# Side-chain replacements in a minibinder against a polymerase nucleotidyl transferase domain-containing protein

The target is a polymerase nucleotidyl transferase domain-containing protein from Adonisia turfae CCMR0082.

Target sequence: MSTLEYLRQEKRDEILALAEKHGISNVRIFGSVAREKDTPDSDVDFLINLQEGHGLFDWIHFKQDLEELLNLDIDVWPESNLKPYILPGILADAQPL

Starting binder sequence: SPENRDLPKEDAIEFVGIMQDVIMGYLDAGQDPTRAELKAAIRKALSKYPIYVNFFDANPVTGDALVDLHHRLFKRLKRQRQ

The two are predicted to dock like this:
Amino acid sequence: MSTLEYLRQEKRDEILALAEKHGISNVRIFGSVAREKDTPDSDVDFLINLQEGHGLFDWIHFKQDLEELLNLDIDVWPESNLKPYILPGILADAQPL
Amino acid sequence: SPENRDLPKEDAIEFVGIMQDVIMGYLDAGQDPTRAELKAAIRKALSKYPIYVNFFDANPVTGDALVDLHHRLFKRLKRQRQ
């Protein structure tokens, strides 16, 4: 089972529950996991939106909760205000959870 | 309590943008940031909101997570520029 399928099939409901807890929506996967070119030591890259009333601590606590849930190295990035030198590459890979 | 919130969404988004510009500055100069430099930059970007600076200073694990995220962002962007 690939990491991508593991996240989508085995862990999807738990990931979305953590996202809801932190006011996070539109959870997407990008990077090597989304391209299915990851190795066992690859980070898992998540792209998310923050809902109104939520911010920095919700973003970081979501990352930490995902690391505890998944026992993987996790990067989380809010989509809003990502600069033009970053965003297009991320969106090209991004896939819904 | 009416004031138990994180940064408003707009200010969190501004923080993300400030830190991306800081990272790009290191790339443009051909310099790798140290962890101490990233920590100082994060603290400066939060300085408009003393409660969040105090939280950052009081919570080393959360502070280290922010440093790690931005260090990995730097390395990602450096690779893209090869």
């Amino acid at each position: 089972m690939s990491t991508l399928e593991y996240l989508r099939q085995e862990k999807r409901d738990e990931i979305l529950a953590l996202a809801e807890k932190h006011g996070i929506s539109n959870v997407r996967i990008f990077g090597s996991v989304a391209r299915e070119k990851d190795t066992p030591d690859s980070d898992v890259d998540f792209l998310i939106n923050l809902q109104e009333g939520h911010g920095l601590f919700d973003w970081i606590h979501f990352k930490q909760d995902l690391e505890e849930l998944l026992n993987l190295d996790i990067d989380v990035w809010p989509e809003s205000n990502l600069k033009p030198y970053i965003l297009p590459g991320i969106l090209a890979d991004a896939q819904p959870l | 309590s009416p004031e138990n919130r994180d940064l408003p969404k707009e200010d969190a988004i501004e923080f993300v943008g400030i830190m991306q510009d800081v990272i790009m500055g290191y790339l443009d100069a051909g310099q790798d940031p140290t962890r101490a430099e990233l920590k100082a930059a994060i603290r400066k970007a939060l300085s408009k909101y003393p409660i969040y600076v105090n939280f950052f200073d009081a919570n080393p694990v959360t502070g280290d997570a922010l440093v790690d995220l931005h260090h990995r962002l730097f390395k990602r962007l450096k690779r893209q520029r090869q």

All structures and binding outcomes described here are computed predictions, not measurements.

## L69→K/L73→W

The mutant containing L69→K/L73→W is predicted to bind far more loosely than the starting sequence, which serves as the first working design. In the binder's fourth helix, L69 lies against target W59, K63, D75 and W77, and L73 also rests on W77. The mutant has no reliable pose, so any explanation is inference: lysine may bring charge too near the aromatic rings, or tryptophan may crowd them.

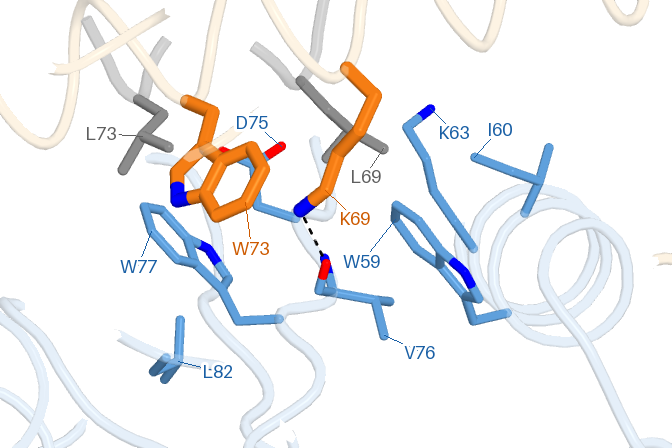
L69→K/L73→W near target W59, K63, D75 and W77, with old side chains in gray, new ones in orange and target residues in blue. Each close-up shows one of several predicted models, with close polar atoms joined by dashes; the discussion ignores those that don't recur across predictions.

## L7→I/G17→N

Once L7→I/G17→N is made, the binder is expected to grip more loosely than the working design. Loop residue L7 only grazes the target, whereas isoleucine meets target L56. In the binder's first helix, position 17 stays marginal to target N81 and K83, but nearby I13 loses its backbone hydrogen bond to target N81. That loss may outweigh the added packing.

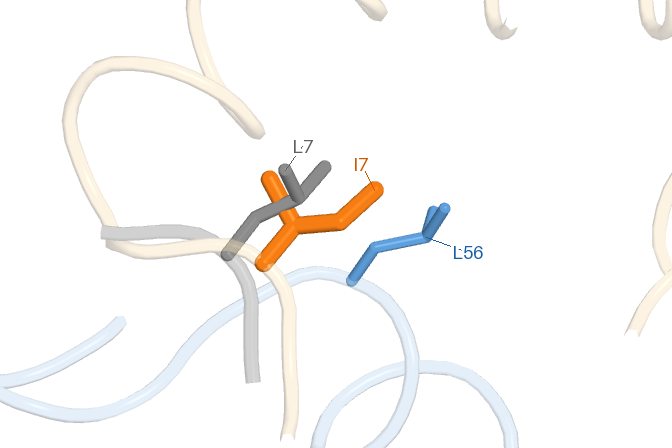
L7→I beside target L56.

## F15→R/R76→I

Computationally, the binder carrying F15→R/R76→I binds unfavorably compared with the working design. Binder F15, in the first helix, covers target L56 and W59, while arginine scarcely reaches L56. Binder R76, in the fourth, lies on target F30 and forms a salt bridge with D45, and isoleucine retains neither interaction. Each replacement plausibly mismatches its surroundings, one placing charge by a hydrophobic patch and the other removing an acid's partner.

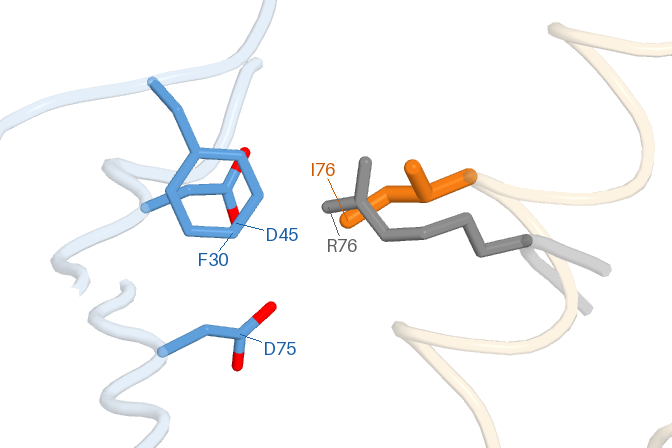
R76→I near target F30, D45 and D75.

## Q20→A/L66→F

With Q20→A/L66→F, the modelled hold on the target loosens. From the binder's first helix, Q20 hydrogen-bonds to the backbone of target loop residues N81 and K83 and lies against L82, K83 and I86. Alanine keeps only the packing on K83. Phenylalanine at binder position 66, in the fourth helix, extends contact from target I60 to L56 and W59, apparently too little to compensate.

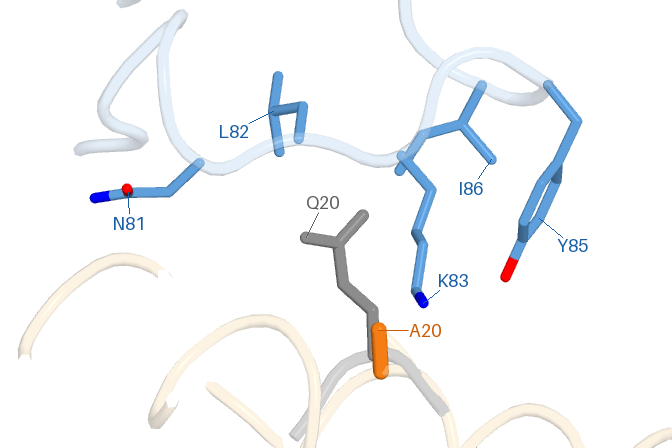
Q20→A beside target N81, L82, K83, Y85 and I86.

## Q20→N/Y52→F

If Q20→N/Y52→F were made, predicted binding would be compromised. Asparagine retains the amide of binder Q20 on a shorter stalk, possibly too short to reach the target backbone. Binder Y52, which touches target F57 from the third helix, loses its hydroxyl. No dependable pose emerges to show which replacement matters.

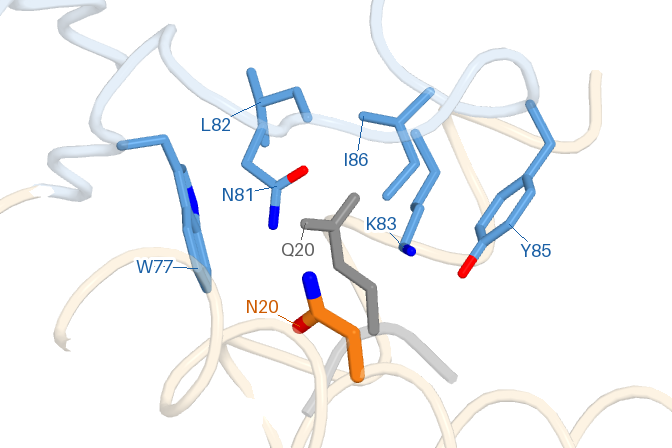
Q20→N, with the mutant laid onto the earlier design's pose, near target N81, L82 and K83.

## L69→M

The sequence containing L69→M is predicted to bind more tightly and becomes the working design. Methionine preserves the leucine's contacts with target W59, K63, D75 and W77 and also reaches I60. Its longer, flexible, uncharged side chain probably fits better between the target's helix and strand. Because the replacement is made alone, the gain can be assigned to it.

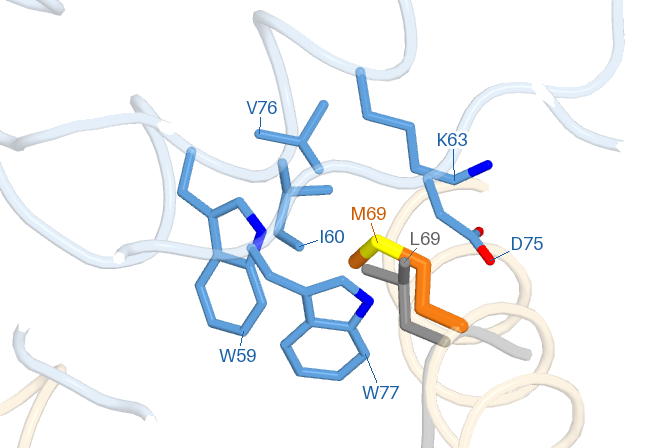
L69→M among target W59, I60, K63, D75, V76 and W77.

## V61→K/M69→L

Once V61→K/M69→L is made, the binder is expected to grip more loosely than the working design. Position 61, in the binder's fourth helix, goes from brushing target Q64 to making a backbone hydrogen bond with it. Restoring leucine at binder position 69 gives up target I60, and binder F15 loses target W59. The result agrees with the preference for methionine, although the lysine's own effect is unresolved.

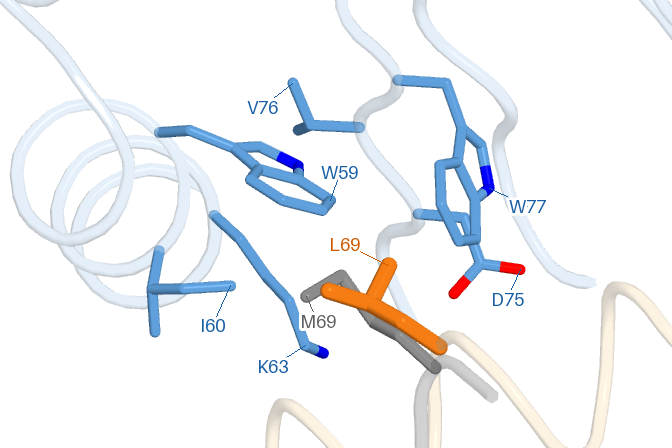
M69→L among target W59, I60, K63, D75, V76 and W77.

## D6→R/R76→M

Computationally, the binder carrying D6→R/R76→M binds very unfavorably compared with the working design. Binder loop residue D6 hydrogen-bonds to the backbone of target G55, F57 and D58, at the start of a helix. Aspartate suits the exposed NH groups at such a helix end, whereas arginine cannot accept their hydrogen bonds and turns to target H54. Binder position 76 meanwhile exchanges target F30 for I90. Losing the helix cap is a likely, though not isolated, cause.

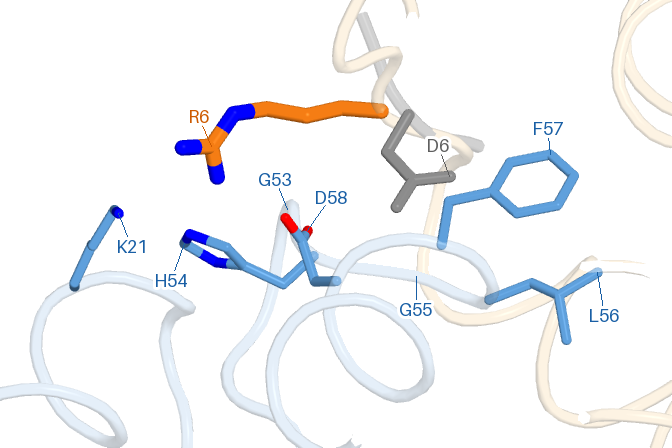
D6→R near target H54, G55, L56, F57 and D58.

## L7→F/Q20→L

With L7→F/Q20→L, the modelled hold loosens sharply. Phenylalanine at binder position 7 gains target L56, but neighboring D6 loses its hydrogen bonds to target G55 and F57. Leucine at binder position 20 touches only target L82 and has no polar group to offer the backbone of N81 and K83. Hydrophobic contact seems a poor substitute for these backbone interactions.

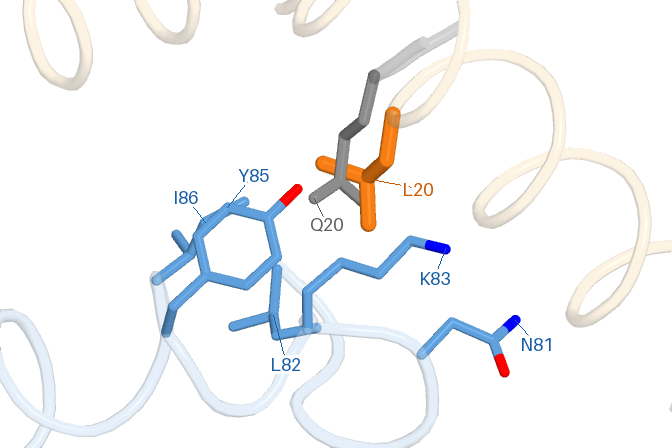
Q20→L beside target N81, L82, K83, Y85 and I86.

## D21→N

If D21→N were made, predicted binding would be weakened. Binder D21, in the first helix, forms a salt bridge with target K83, while asparagine instead hydrogen-bonds to target Y85. The two side chains are nearly the same size, so the loss probably reflects the missing negative charge.

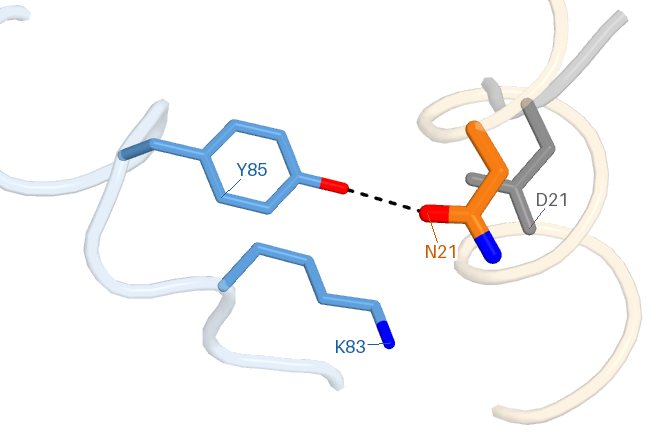
D21→N beside target K83 and Y85.

## K9→E/A12→F

The mutant containing K9→E/A12→F is predicted to bind far more tightly, and both replacements enter the working design. In the binder's first helix, K9 pairs with target E52, whereas glutamate makes no lasting contact. Binder A12 touches target G55 and N81, and phenylalanine spreads further, onto L50, L56 and W59. Binder F55 and T62 also gain target L56, and binder N59 gains target F57, although D6 loses some hydrogen bonds. Broader hydrophobic packing may explain the gain, but neither replacement is tested alone.

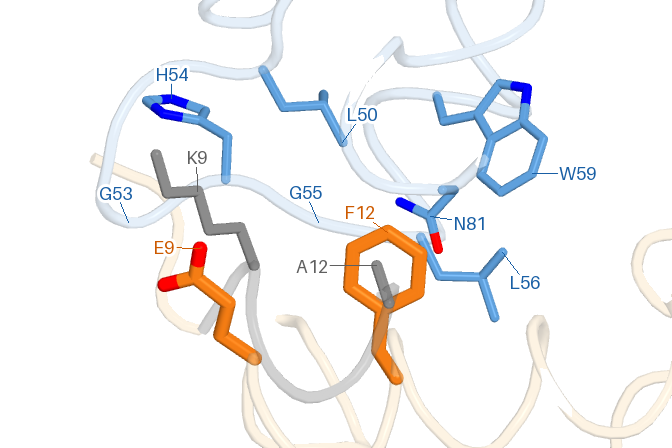
K9→E/A12→F near target L50, G55, L56, W59 and N81.

## V61→S/L66→M

Once V61→S/L66→M is made, the binder is expected to grip much more loosely than the working design. Binder position 61 remains peripheral to target Q64. Binder L66 by now covers target L56, W59 and I60, and methionine misses W59. Binder V16, F55 and N59 also lose contacts on that target helix, suggesting a wider disturbance of the packing. Serine, which favors helices only weakly, may contribute.

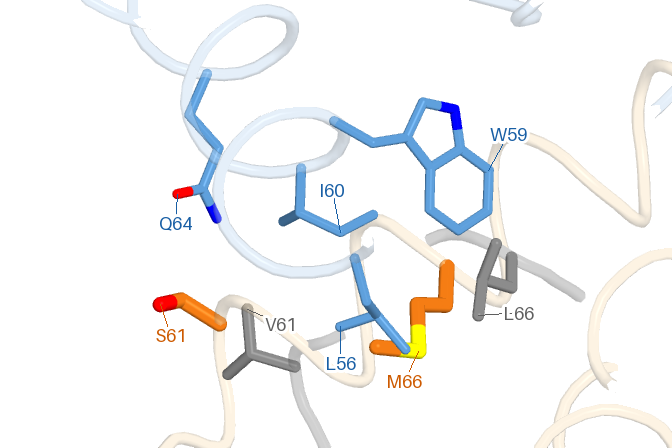
V61→S/L66→M near target L56, W59, I60 and Q64.

## S1→A/R72→W

Computationally, the binder carrying S1→A/R72→W binds unfavorably compared with the working design. The binder's first residue has no steady contact in either form. Binder R72, in the fourth helix, lies against target D43 and D75 and forms a salt bridge with D75, while tryptophan touches only D43. A large, mostly nonpolar ring is probably a poor partner for this acidic pair.

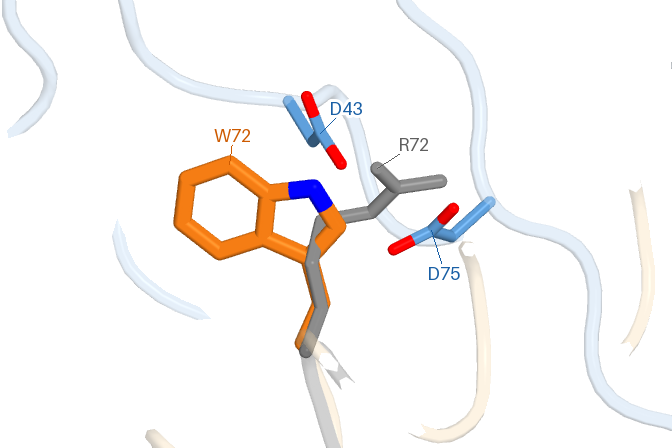
R72→W beside target D43 and D75.

## F12→A/R72→H

With F12→A/R72→H, the modelled hold tightens, and this mutant becomes the working design. Returning binder position 12 to alanine reduces its broad contact to target L56 alone. Histidine at binder position 72 hydrogen-bonds to both target D43 and D75, and it removes the arginine's charge from the vicinity of target K63. This polar fit plausibly drives the gain, though the replacements are not separated. The phenylalanine is evidently dispensable in this combination, which cautions against crediting it with the earlier improvement.

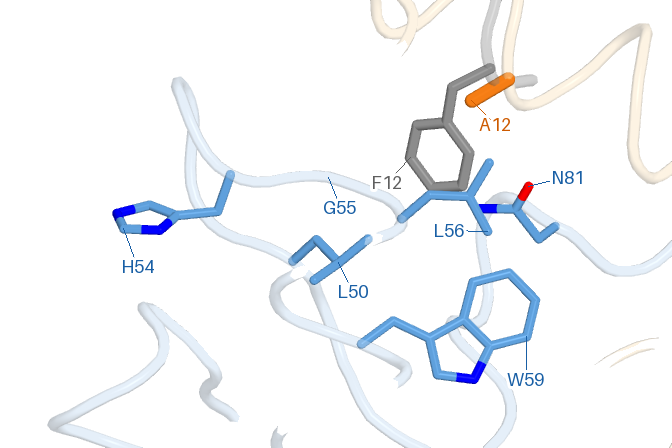
F12→A near target L50, G55, L56, W59 and N81.

## V16→T/Q20→W

If V16→T/Q20→W were made, predicted binding would be severely compromised. The pose shifts, and position 16 in the binder's first helix moves from target W59 to L56 and F57. Tryptophan at binder position 20 keeps a hydrogen bond to the backbone of target N81 but not K83, and binder D6 loses its hold on target G55 and L56. The bulky ring or the polar threonine may force this rearrangement.

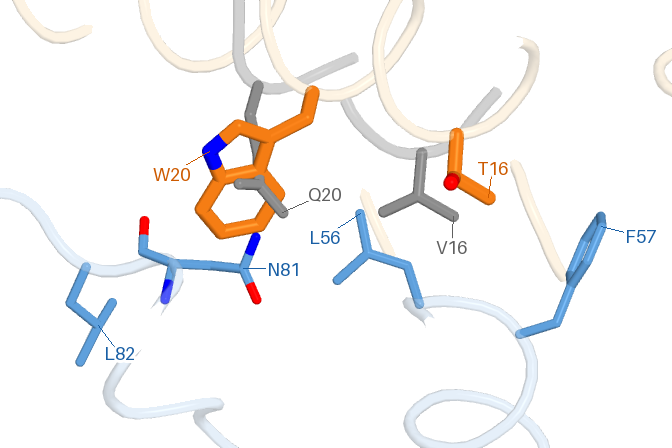
V16→T/Q20→W, with the old binder laid onto the new pose, near target L56, F57, N81 and L82.

## L66→F

The sequence containing L66→F is predicted to bind with essentially unchanged tightness, and the working design keeps leucine. Phenylalanine covers the same target residues, L56, W59 and I60, so its extra bulk appears tolerated but unrewarded. This points to Q20→A as the costly half of Q20→A/L66→F, although the surrounding sequence has since changed.

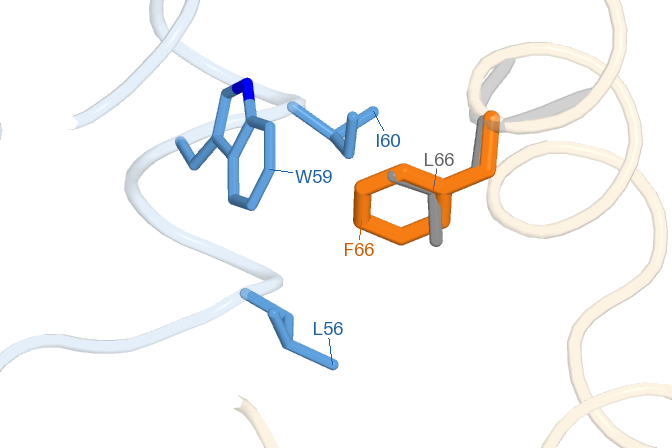
L66→F against target L56, W59 and I60.

## I13→M

Once I13→M is made, the binder is expected to grip about as tightly as the working design, which stays as it is. Both side chains merely skim target S80 and N81 from the binder's first helix, so this position probably has little influence in the current pose.

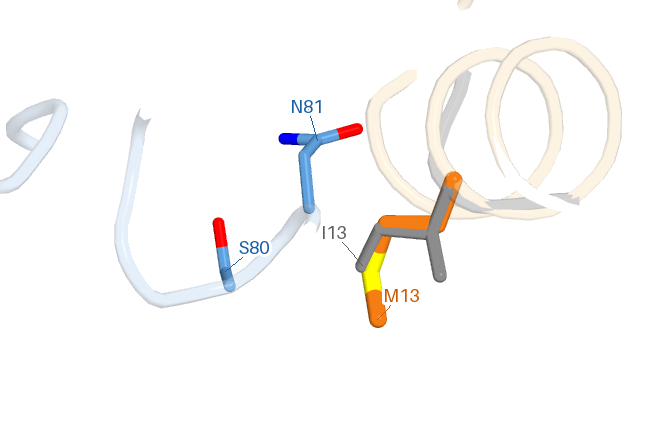
I13→M near target S80 and N81.

## L66→I

Computationally, the binder carrying L66→I binds very unfavorably compared with the working design. Isoleucine keeps target I60 but loses L56 and W59. Binder A12 and F55 also lose target L56, and added hydrogen bonds from binder D6 and E9 do not compensate. Since the two isomers are equal in size, shape is the likely cause: isoleucine branches nearer the backbone than leucine or phenylalanine and, like methionine, fails to span the whole patch.

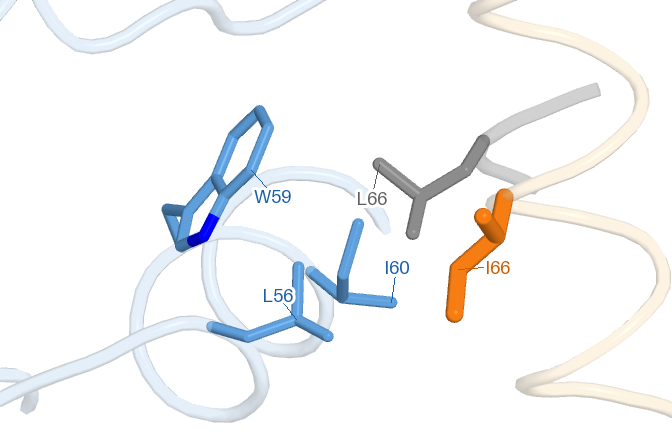
L66→I near target L56, W59 and I60.

## The final design

The best design overall carries K9→E/L69→M/R72→H. It has a confidently modelled interface and is predicted to bind far better than the starting binder.

Final binder sequence: SPENRDLPEEDAIEFVGIMQDVIMGYLDAGQDPTRAELKAAIRKALSKYPIYVNFFDANPVTGDALVDMHHHLFKRLKRQRQ

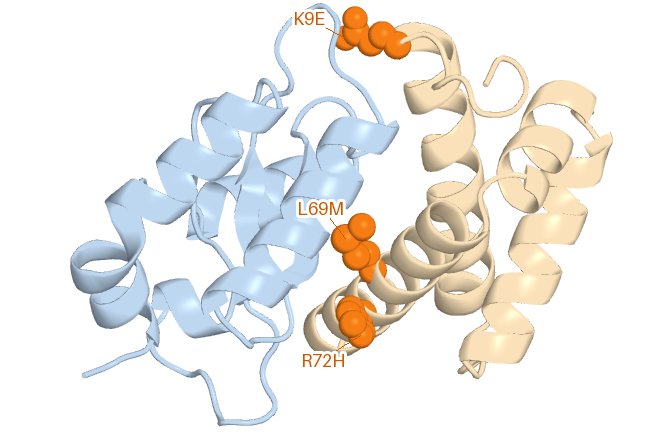
The final complex, with the target in pale blue, the binder in pale orange and side chains that differ from the start as orange spheres.

## What the target wants from a binder

The predictions favor well-fitted hydrophobic side chains against target L56, F57, W59, I60 and W77. The firmest evidence is for methionine over leucine at binder position 69, and for leucine or phenylalanine over isoleucine at 66. Binder F15, V16, F55 and L73 complete this surface, and mutants that introduce charge or polarity into it fare worse.

Around that core, the predictions favor specific polar partners: binder D6 at the start of the target helix bearing F57, binder Q20 on the backbone of target N81 and K83, and binder D21 opposite the charge of target K83. They also favor binder H72 against target D43 and D75, and binder R76 by target F30 and D45. Of these preferences, only the one for D21 rests on a single replacement. Binder E9 is retained without a direct contact to explain its value.

The changes to avoid are those that shorten, enlarge or remove the amide of binder Q20, reverse the charge of D6, neutralize D21, or place tryptophan against the target's acidic pair. Added hydrophobic contact is not reliably rewarded in these predictions, particularly when hydrogen bonds to the target backbone are lost along with it.